Side-chain variants of a nanobody against a bacterial VOC domain-containing protein

The target, a bacterial VOC domain-containing protein: MKQPIIGQFCWNELATNDVRKAKDFYAKVLGWEFKEIQSDDMTYTLIRSSDMECGGIWQIPTEQKEHIPPHWMAYILVHDVHETLEKAKKHGAAEVKGVTAAGDMGQFAIIMDPTGAHIAFWEPNNKAAK

The starting nanobody: DVQLVESGGGLVQPGGSLRLSCAASGFTSSIIIMGWFRQAPGKEREFIGAINLRGGTPYYAVSEKGRFTISRDNSKNTLYLQMNSLRPEDTAVYYCAAGNWLVPAIGSELHYGYWGQGTLVTVSS

Modelled complex:
């Protein structure tokens, strides 16, 4: 998988109520393989296809399952997620999730666009200090 | 080009300690993350921990928290892994990795475009 540039899709992620069942389904349908990563906050499942990581799967917390339906989320690489979020809101997006850190890797935000579709913006923590 | 060479592996008794080194050459300002992985015989490569070079604070897989410490020496472009309280299940080839592609997934191998050849650690009584 080639490293994306600004404005391109950069990650794909399944949020699900049943990670085990999802893994079984996609293994049978697409031949996907999986690798579990344990962190302080959660278990994250990495998707492998043809020996390449191509996305992730995470379990929707039980306390949120009535508010978050299972879904696939696409991430778009942006330079500055705060700036992009504000611009999106000025052009008719609804903020679904404000700027949220993903550990020391970067930060993301989630919007619903004016047509009702959800998308995430990703800003990696890769900028040099001024 | 970036090259990574691990050293410091060997045979150690259970309960012992070992310090691994990863010497980096050709290192550029574009490299923003370094990490340690390991692969036991017959198992998939697993994430140990990493450091974002901009932040300087290492982070670890939960299973390794408390026993392993990552540090670096910027003047020598060297990454270290201090391993304490070693157990037979820590037996593996240990890999150093570096890169500049940050994705929203901790422990993803996509972060790393450069990998060392590995150093063997054997924990045996």
């Amino acid at each position: 998988m080639k490293q994306p540039i600004i404005g391109q899709f950069c990650w794909n992620e399944l949020a699900t109520n049943d990670v085990r069942k999802a893994k079984d389904f996609y293994a049978k349908v697409l031949g996907w393989e999986f690798k579990e990563i344990q962190s302080d906050d959660m278990t994250y499942t990495l998707i492998r296809s043809s020996d390449m990581e191509c996305g992730g799967i995470w379990q929707i917390p039980t306390e949120q399952k009535e508010h978050i339906p299972p879904h696939w989320m696409a991430y778009i690489l942006v330079h500055d997620v705060h700036e992009t979020l504000e611009k999106a809101k000025k052009h008719g997006a609804a903020e679904v999730k404000g700027v949220t850190a993903a550990g020391d890797m970067g930060q993301f935000a989630i919007i619903m666009d004016p047509t009702g579709a959800h998308i995430a913006f990703w800003e990696p923590n890769n900028k040099a200090a001024k | 080009d970036v090259q990574l060479v691990e050293s410091g592996g060997g045979l150690v008794q259970p309960g012992g300690s070992l310090r691994l080194s990863c010497a980096a050459s050709g290192f550029t300002s574009s490299i923003i993350i370094m990490g340690w992985f390991r692969q036991a015989p017959g198992k998939e490569r697993e994430f140990i921990g990493a450091i974002n070079l901009r932040g300087g604070t290492p982070y670890y897989a939960v299973s390794e928290k408390g026993r392993f410490t990552i540090s670096r020496d910027n003047s020598k472009n060297t990454l270290y892994l201090q391993m304490n309280s070693l157990r037979p299940e820590d037996t593996a080839v240990y890999y150093c990795a570096a890169g500049n592609w940050l994705v929203p997934a901790i422990g993803s191998e996509l972060h790393y475009g450069y990998w060392g050849q590995g150093t063997l650690v054997t924990v045996s009584s």

The site lay mainly on the target's strands. The nanobody's third binding loop, CDR3, covered target Trp11, Tyr44, Tyr75 and Trp122, while CDR1 and CDR2 reached target loops around Asp104 and Asn126. Residues are numbered sequentially along each chain, not by an antibody scheme. All structures and outcomes here came from computational prediction and assessment of the interface, not from measurement. Each variant was compared with the baseline, the best design up to that point.

The first variant combined Trp101→Ser and Pro104→Met in CDR3, and the modelled interaction became much weaker. Trp101 had lain against target Met1 through Pro4, and Pro104 against target Trp11, Tyr75 and Trp122. The variant could not be placed reliably. Losing either ring might have spoiled the fit, but their effects could not be separated.

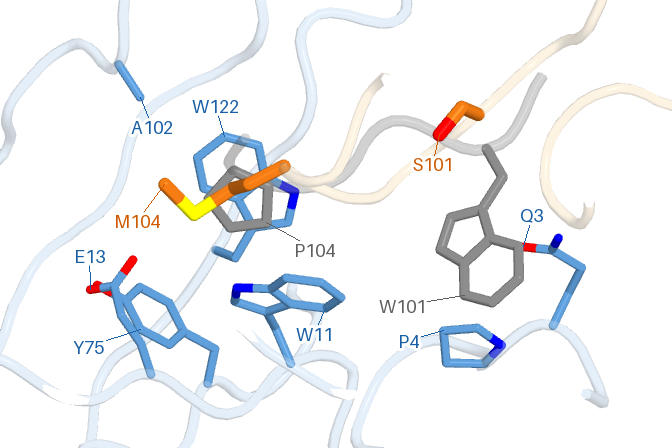
Trp101→Ser and Pro104→Met, with old side chains in gray, new ones in orange, and target residues including Pro4, Trp11 and Trp122 in blue. Here and below, any dashes link polar atoms that lie close in one sampled model; the text follows the consensus of the predictions, so the two can differ.

Glu109→Gln in CDR3 was predicted to diminish binding. Glu109 had formed a salt bridge with target Lys35 and a backbone hydrogen bond to target Glu53, despite their like charges. No dependable structure emerged, but neutralizing the side chain may have cost more in attraction than it saved in repulsion.

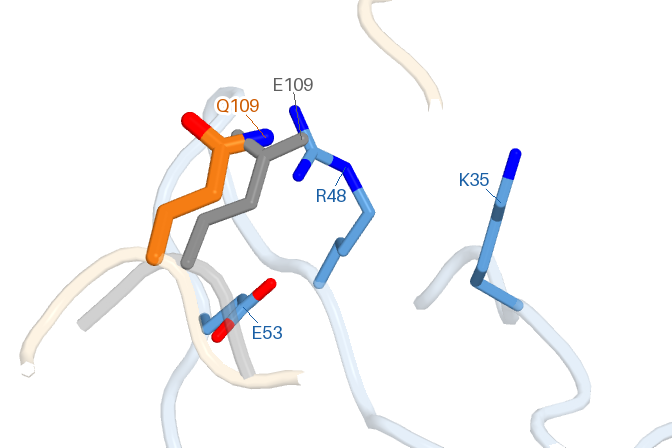
Glu109→Gln beside target Lys35, Arg48 and Glu53.

Ala105→Tyr in CDR3 came out far behind in the prediction. The alanine methyl group had rested against target Trp11 and Tyr44. Tyrosine gave no trustworthy binding arrangement, suggesting that the space could not accept an aromatic ring.

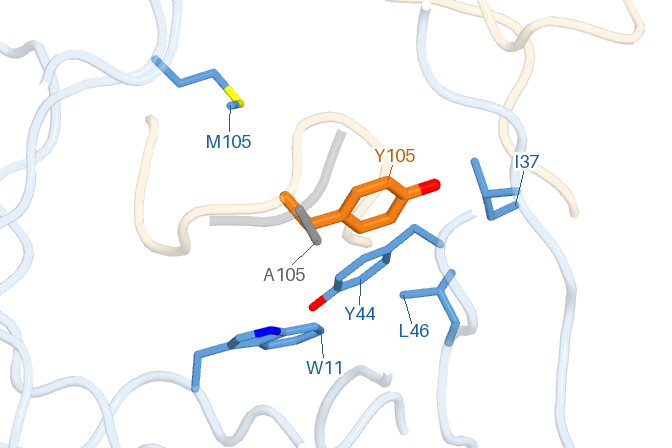
Ala105→Tyr among target Trp11, Tyr44 and Leu46.

Ile32→Ser in CDR1 was computed to be favorable and became the baseline. Isoleucine had simply touched target Asn126, whereas serine kept that contact and added a hydrogen bond, as suits a polar neighbor. The nanobody also shifted: its Tyr59 gained a hydrogen bond to target Asp104, while its Asn52 lost bonds to the target backbone. The benefit may therefore have reflected the new position as much as the hydroxyl.

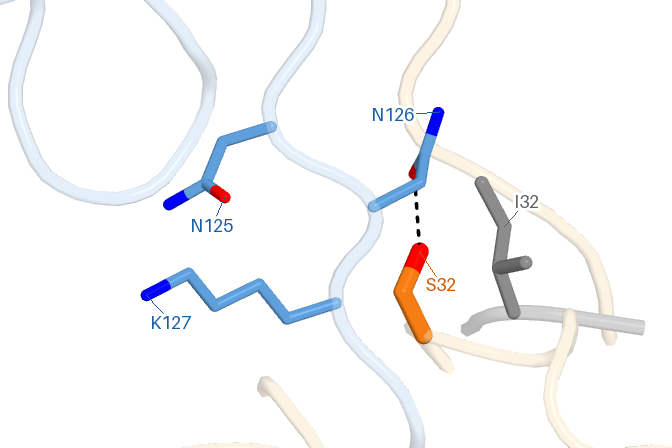
Ile32→Ser next to target Asn125, Asn126 and Lys127.

Asn52→Arg in CDR2 left predicted binding essentially unchanged and was not kept. In the new baseline, Asn52 hydrogen-bonded to target Asp104. Arginine made a salt bridge there and bonded to the backbone of target Lys127, but framework contacts with target Ile37 disappeared, perhaps offsetting the gains.

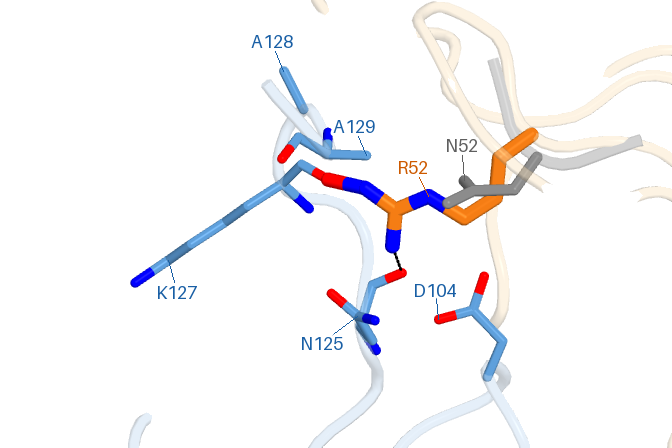
Asn52→Arg near target Asp104 and Lys127, with the old binder laid onto the new pose.

With Ser108→Tyr in CDR3, the modelled interaction weakened sharply. Serine's hydrogen bond to target Glu53 gave way to packing against Glu53 and Trp11, and binder Leu110 lost its own contact with that tryptophan. The large ring apparently sacrificed a polar bond and displaced a neighbor.

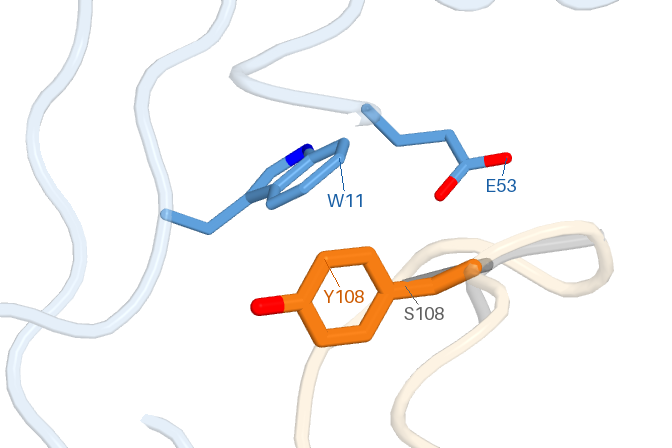
Ser108→Tyr with target Trp11 and Glu53.

Together, Thr57→Val in CDR2 and Ile106→Thr in CDR3 were computed to be highly unfavorable. Thr57 had hydrogen-bonded to target Asp104, which a valine side chain cannot do. Ile106 had touched target Ile37 and Met105, hydrophobic partners less suited to threonine. The complex could not be modelled with confidence, and either mutation could have been responsible.

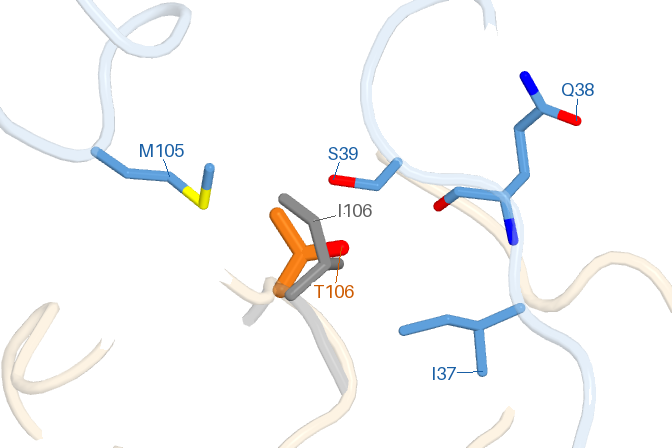
Ile106→Thr near target Ile37, Ser39 and Met105.

Ala105→Trp was predicted to diminish binding greatly. No reliable placement was found with an indole replacing the methyl group against target Trp11 and Tyr44. As with tyrosine, crowding was the likely cause.

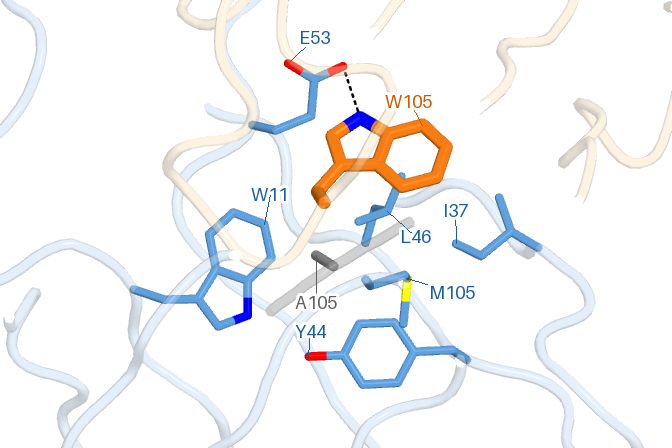
Ala105→Trp among target Trp11, Tyr44, Leu46 and Glu53.

Pro104→Leu came out behind in the prediction. Leucine stayed on target Trp11 but exchanged Tyr75 and Trp122 for Tyr44 and Met105. The nanobody moved, and its Glu44 lost a salt bridge with target Arg48. Proline's compact ring and restricted backbone probably fitted this aromatic cluster better than a flexible hydrophobic chain.

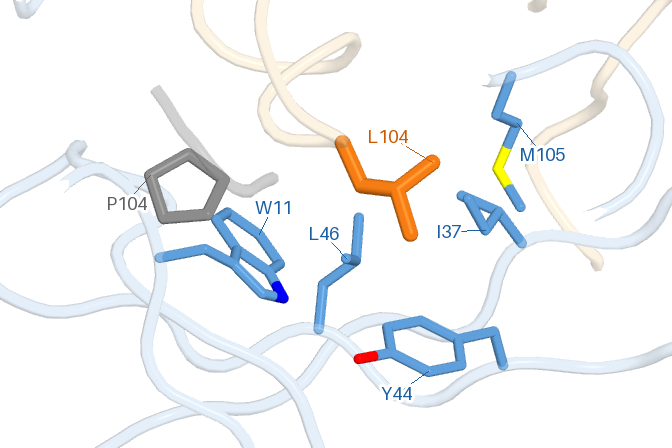
Pro104→Leu near target Trp11, Tyr44 and Met105, with the old binder superimposed on the new pose.

Arg54→Asp in CDR2 made no appreciable difference to the modelled interaction, so the baseline stood. Aspartate kept the contact with target Lys127 but lost arginine's hydrogen bond to target Asn125. Tolerance of a charge reversal suggested that this position contributed little.

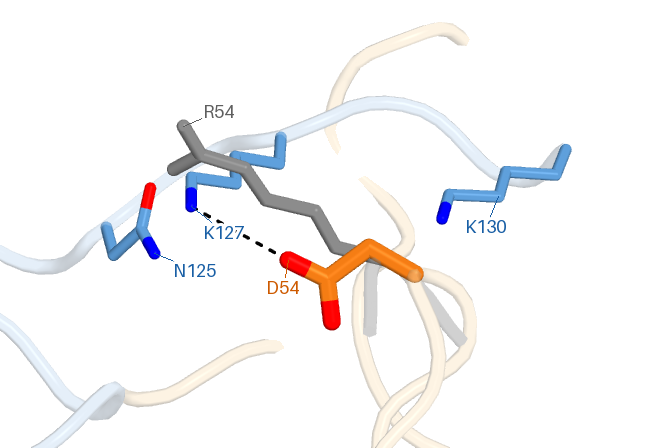
Arg54→Asp beside target Asn125, Lys127 and Lys130.

Ala105→Leu made the modelled interaction far weaker. Alanine's seat on target Trp11 and Tyr44 again gave way to an uncertain arrangement. Since leucine is neither polar nor aromatic, size seemed to be the shared problem.

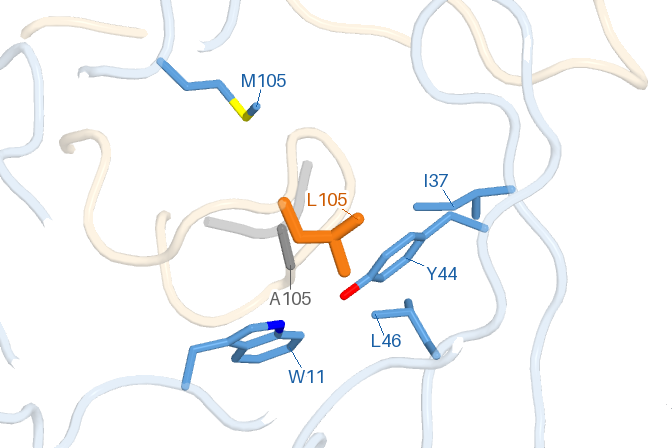
Ala105→Leu among target Trp11, Ile37 and Tyr44.

Val103→Thr in CDR3 came out level in the prediction and was not carried forward. Valine had touched target Cys10 and Trp11. Threonine retained Trp11, lost Cys10 and gained a backbone hydrogen bond to target Trp122. Its similar branched shape may explain why the added polarity was tolerated.

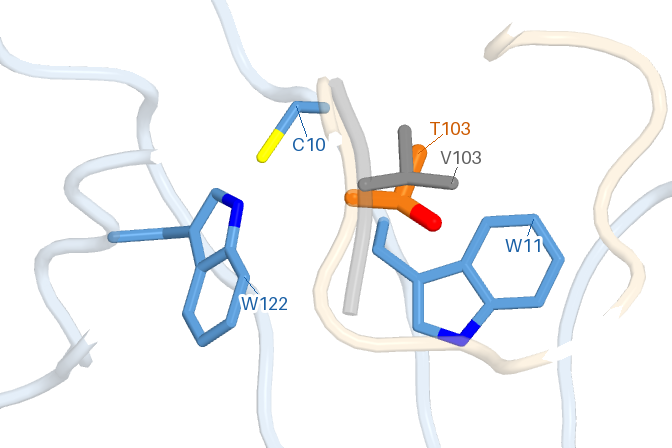
Val103→Thr with target Cys10, Trp11 and Trp122.

Ile106→Pro was predicted to boost binding and joined Ser32 in the baseline. Proline preserved the contacts with target Ile37 and Met105 and also reached Tyr44. In CDR2, binder Pro58 gained a backbone hydrogen bond to target Ser39. The new ring kept position 106 nonpolar and may also have steadied CDR3 in a suitable shape.

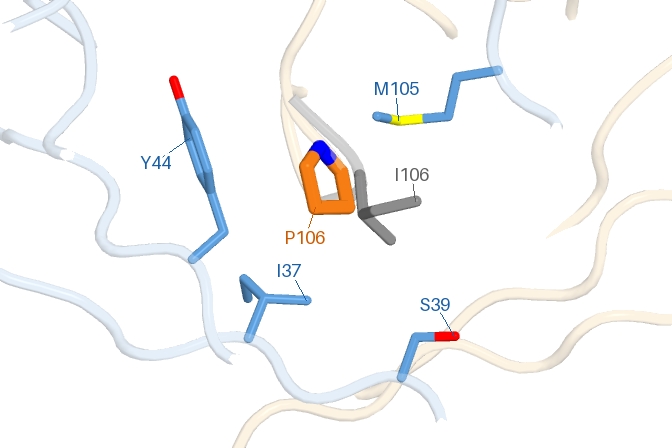
Ile106→Pro against target Ile37, Tyr44 and Met105.

The pair Val103→Leu and Ala105→Ile fell far behind in the prediction. Residue 103 kept target Cys10 but left Trp11 for Pro4, while residue 105 kept target Trp11 but left Tyr44 for Leu46 and Glu53. The result agreed with the earlier enlargements of Ala105, although Leu103 could also have contributed.

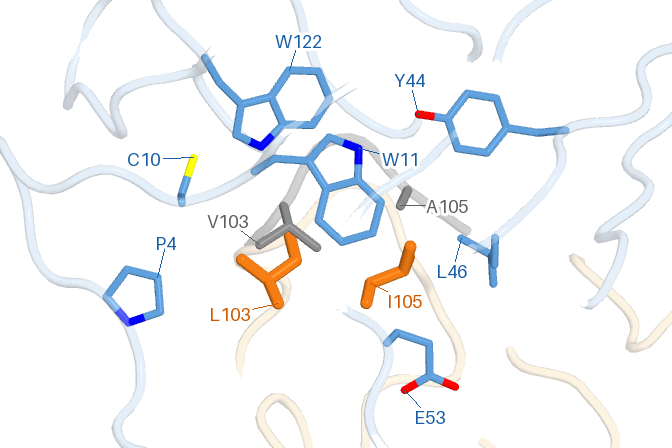
Val103→Leu and Ala105→Ile with target Pro4, Cys10, Trp11, Tyr44 and Leu46.

Pro104→Phe was computed to be strongly unfavorable. Phenylalanine retained proline's target partners, Trp11, Tyr75 and Trp122, and added Tyr44, so its own contacts did not explain the result. However, binder Ala105 lost target Tyr44, and binder Asn52 lost a hydrogen bond to target Asp104. Extra bulk or a less constrained backbone may have unsettled the surrounding fit.

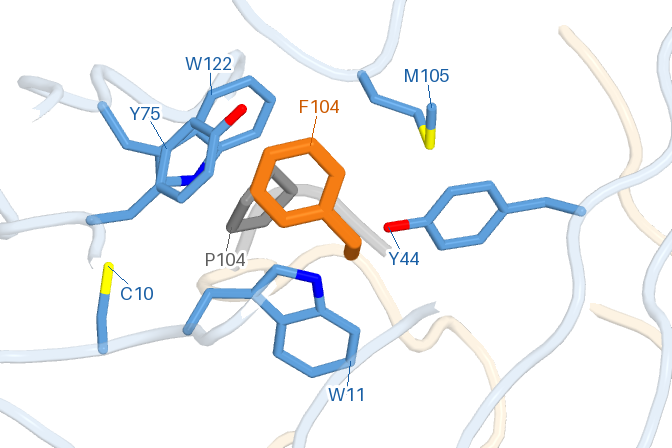
Pro104→Phe among target Trp11, Tyr44, Tyr75 and Trp122.

Asn52→Arg, now on the Pro106 baseline, was again neutral in the prediction and was not retained. Arginine replaced asparagine's hydrogen bonds to target Asp104 with salt bridges to target Asp40 and Asp104. Meanwhile, binder Thr57 and Pro58 lost their hydrogen bonds to the target, so one polar network seemed merely to replace another.

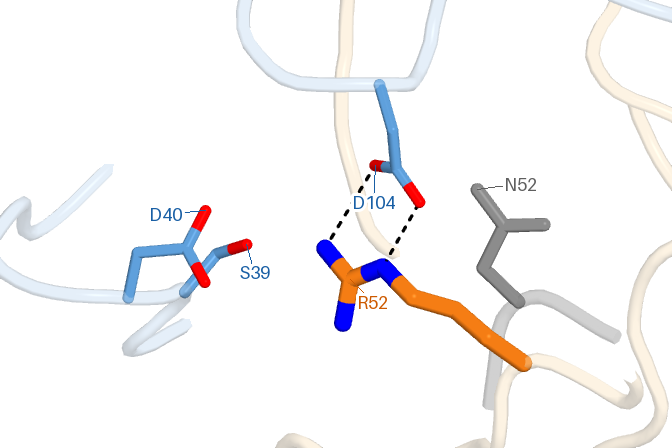
Asn52→Arg near target Ser39, Asp40 and Asp104.

Ser32→Ile combined with Pro58→Thr strengthened the modelled interaction, and both were kept. Either residue at position 32 only grazed target Asn125 and Asn126, and either residue at 58 made a backbone hydrogen bond to target Ser39. Farther away, binder Ser108 gained contact with target Trp11, and binder Trp101 took over from Leu102 in bonding to target Trp122. The local contacts did not explain the gain, and neither mutation could be credited alone.

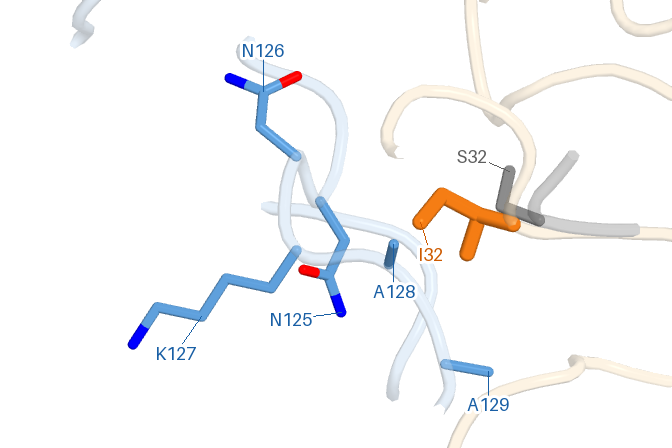
Ser32→Ile next to target Asn125, Asn126 and Lys127.

This variant was the best overall, far ahead of the start in predicted binding and with a confidently modelled interface. Because position 32 had returned to isoleucine, it differed from the start only by Pro58→Thr and Ile106→Pro.

Its sequence: DVQLVESGGGLVQPGGSLRLSCAASGFTSSIIIMGWFRQAPGKEREFIGAINLRGGTTYYAVSEKGRFTISRDNSKNTLYLQMNSLRPEDTAVYYCAAGNWLVPAPGSELHYGYWGQGTLVTVSS

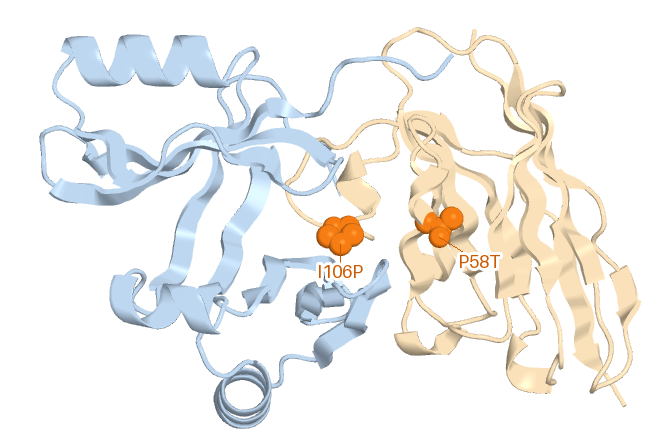
The whole final complex, with the target in pale blue, the binder in pale orange and side chains that differ from the start as orange spheres.

The predictions favored a compact, largely nonpolar CDR3 laid over target Trp11 and its aromatic neighbors. Its core was proline at binder position 104 against target Trp11, Tyr75 and Trp122, alanine at 105 against Trp11 and Tyr44, and proline at 106 against Ile37, Tyr44 and Met105. A small branched residue, valine or threonine, served at 103, with binder Trp101, Leu102 and Leu110 packing alongside.

Around that core, the models preferred binder Ser108 and Glu109, both hydrogen-bonded to target Glu53, although in the final complex it was binder Glu46 that paired with target Lys35. Polar CDR2 side chains at 52, 57 and 59 surrounded target Asp104. Changing the charge at binder position 52 or 54 brought no predicted benefit, and position 32 showed no consistent preference. The changes to avoid, according to the predictions, were enlarging Ala105, replacing Pro104 with a larger hydrophobic residue, putting a bulky ring at 108 and neutralizing Glu109.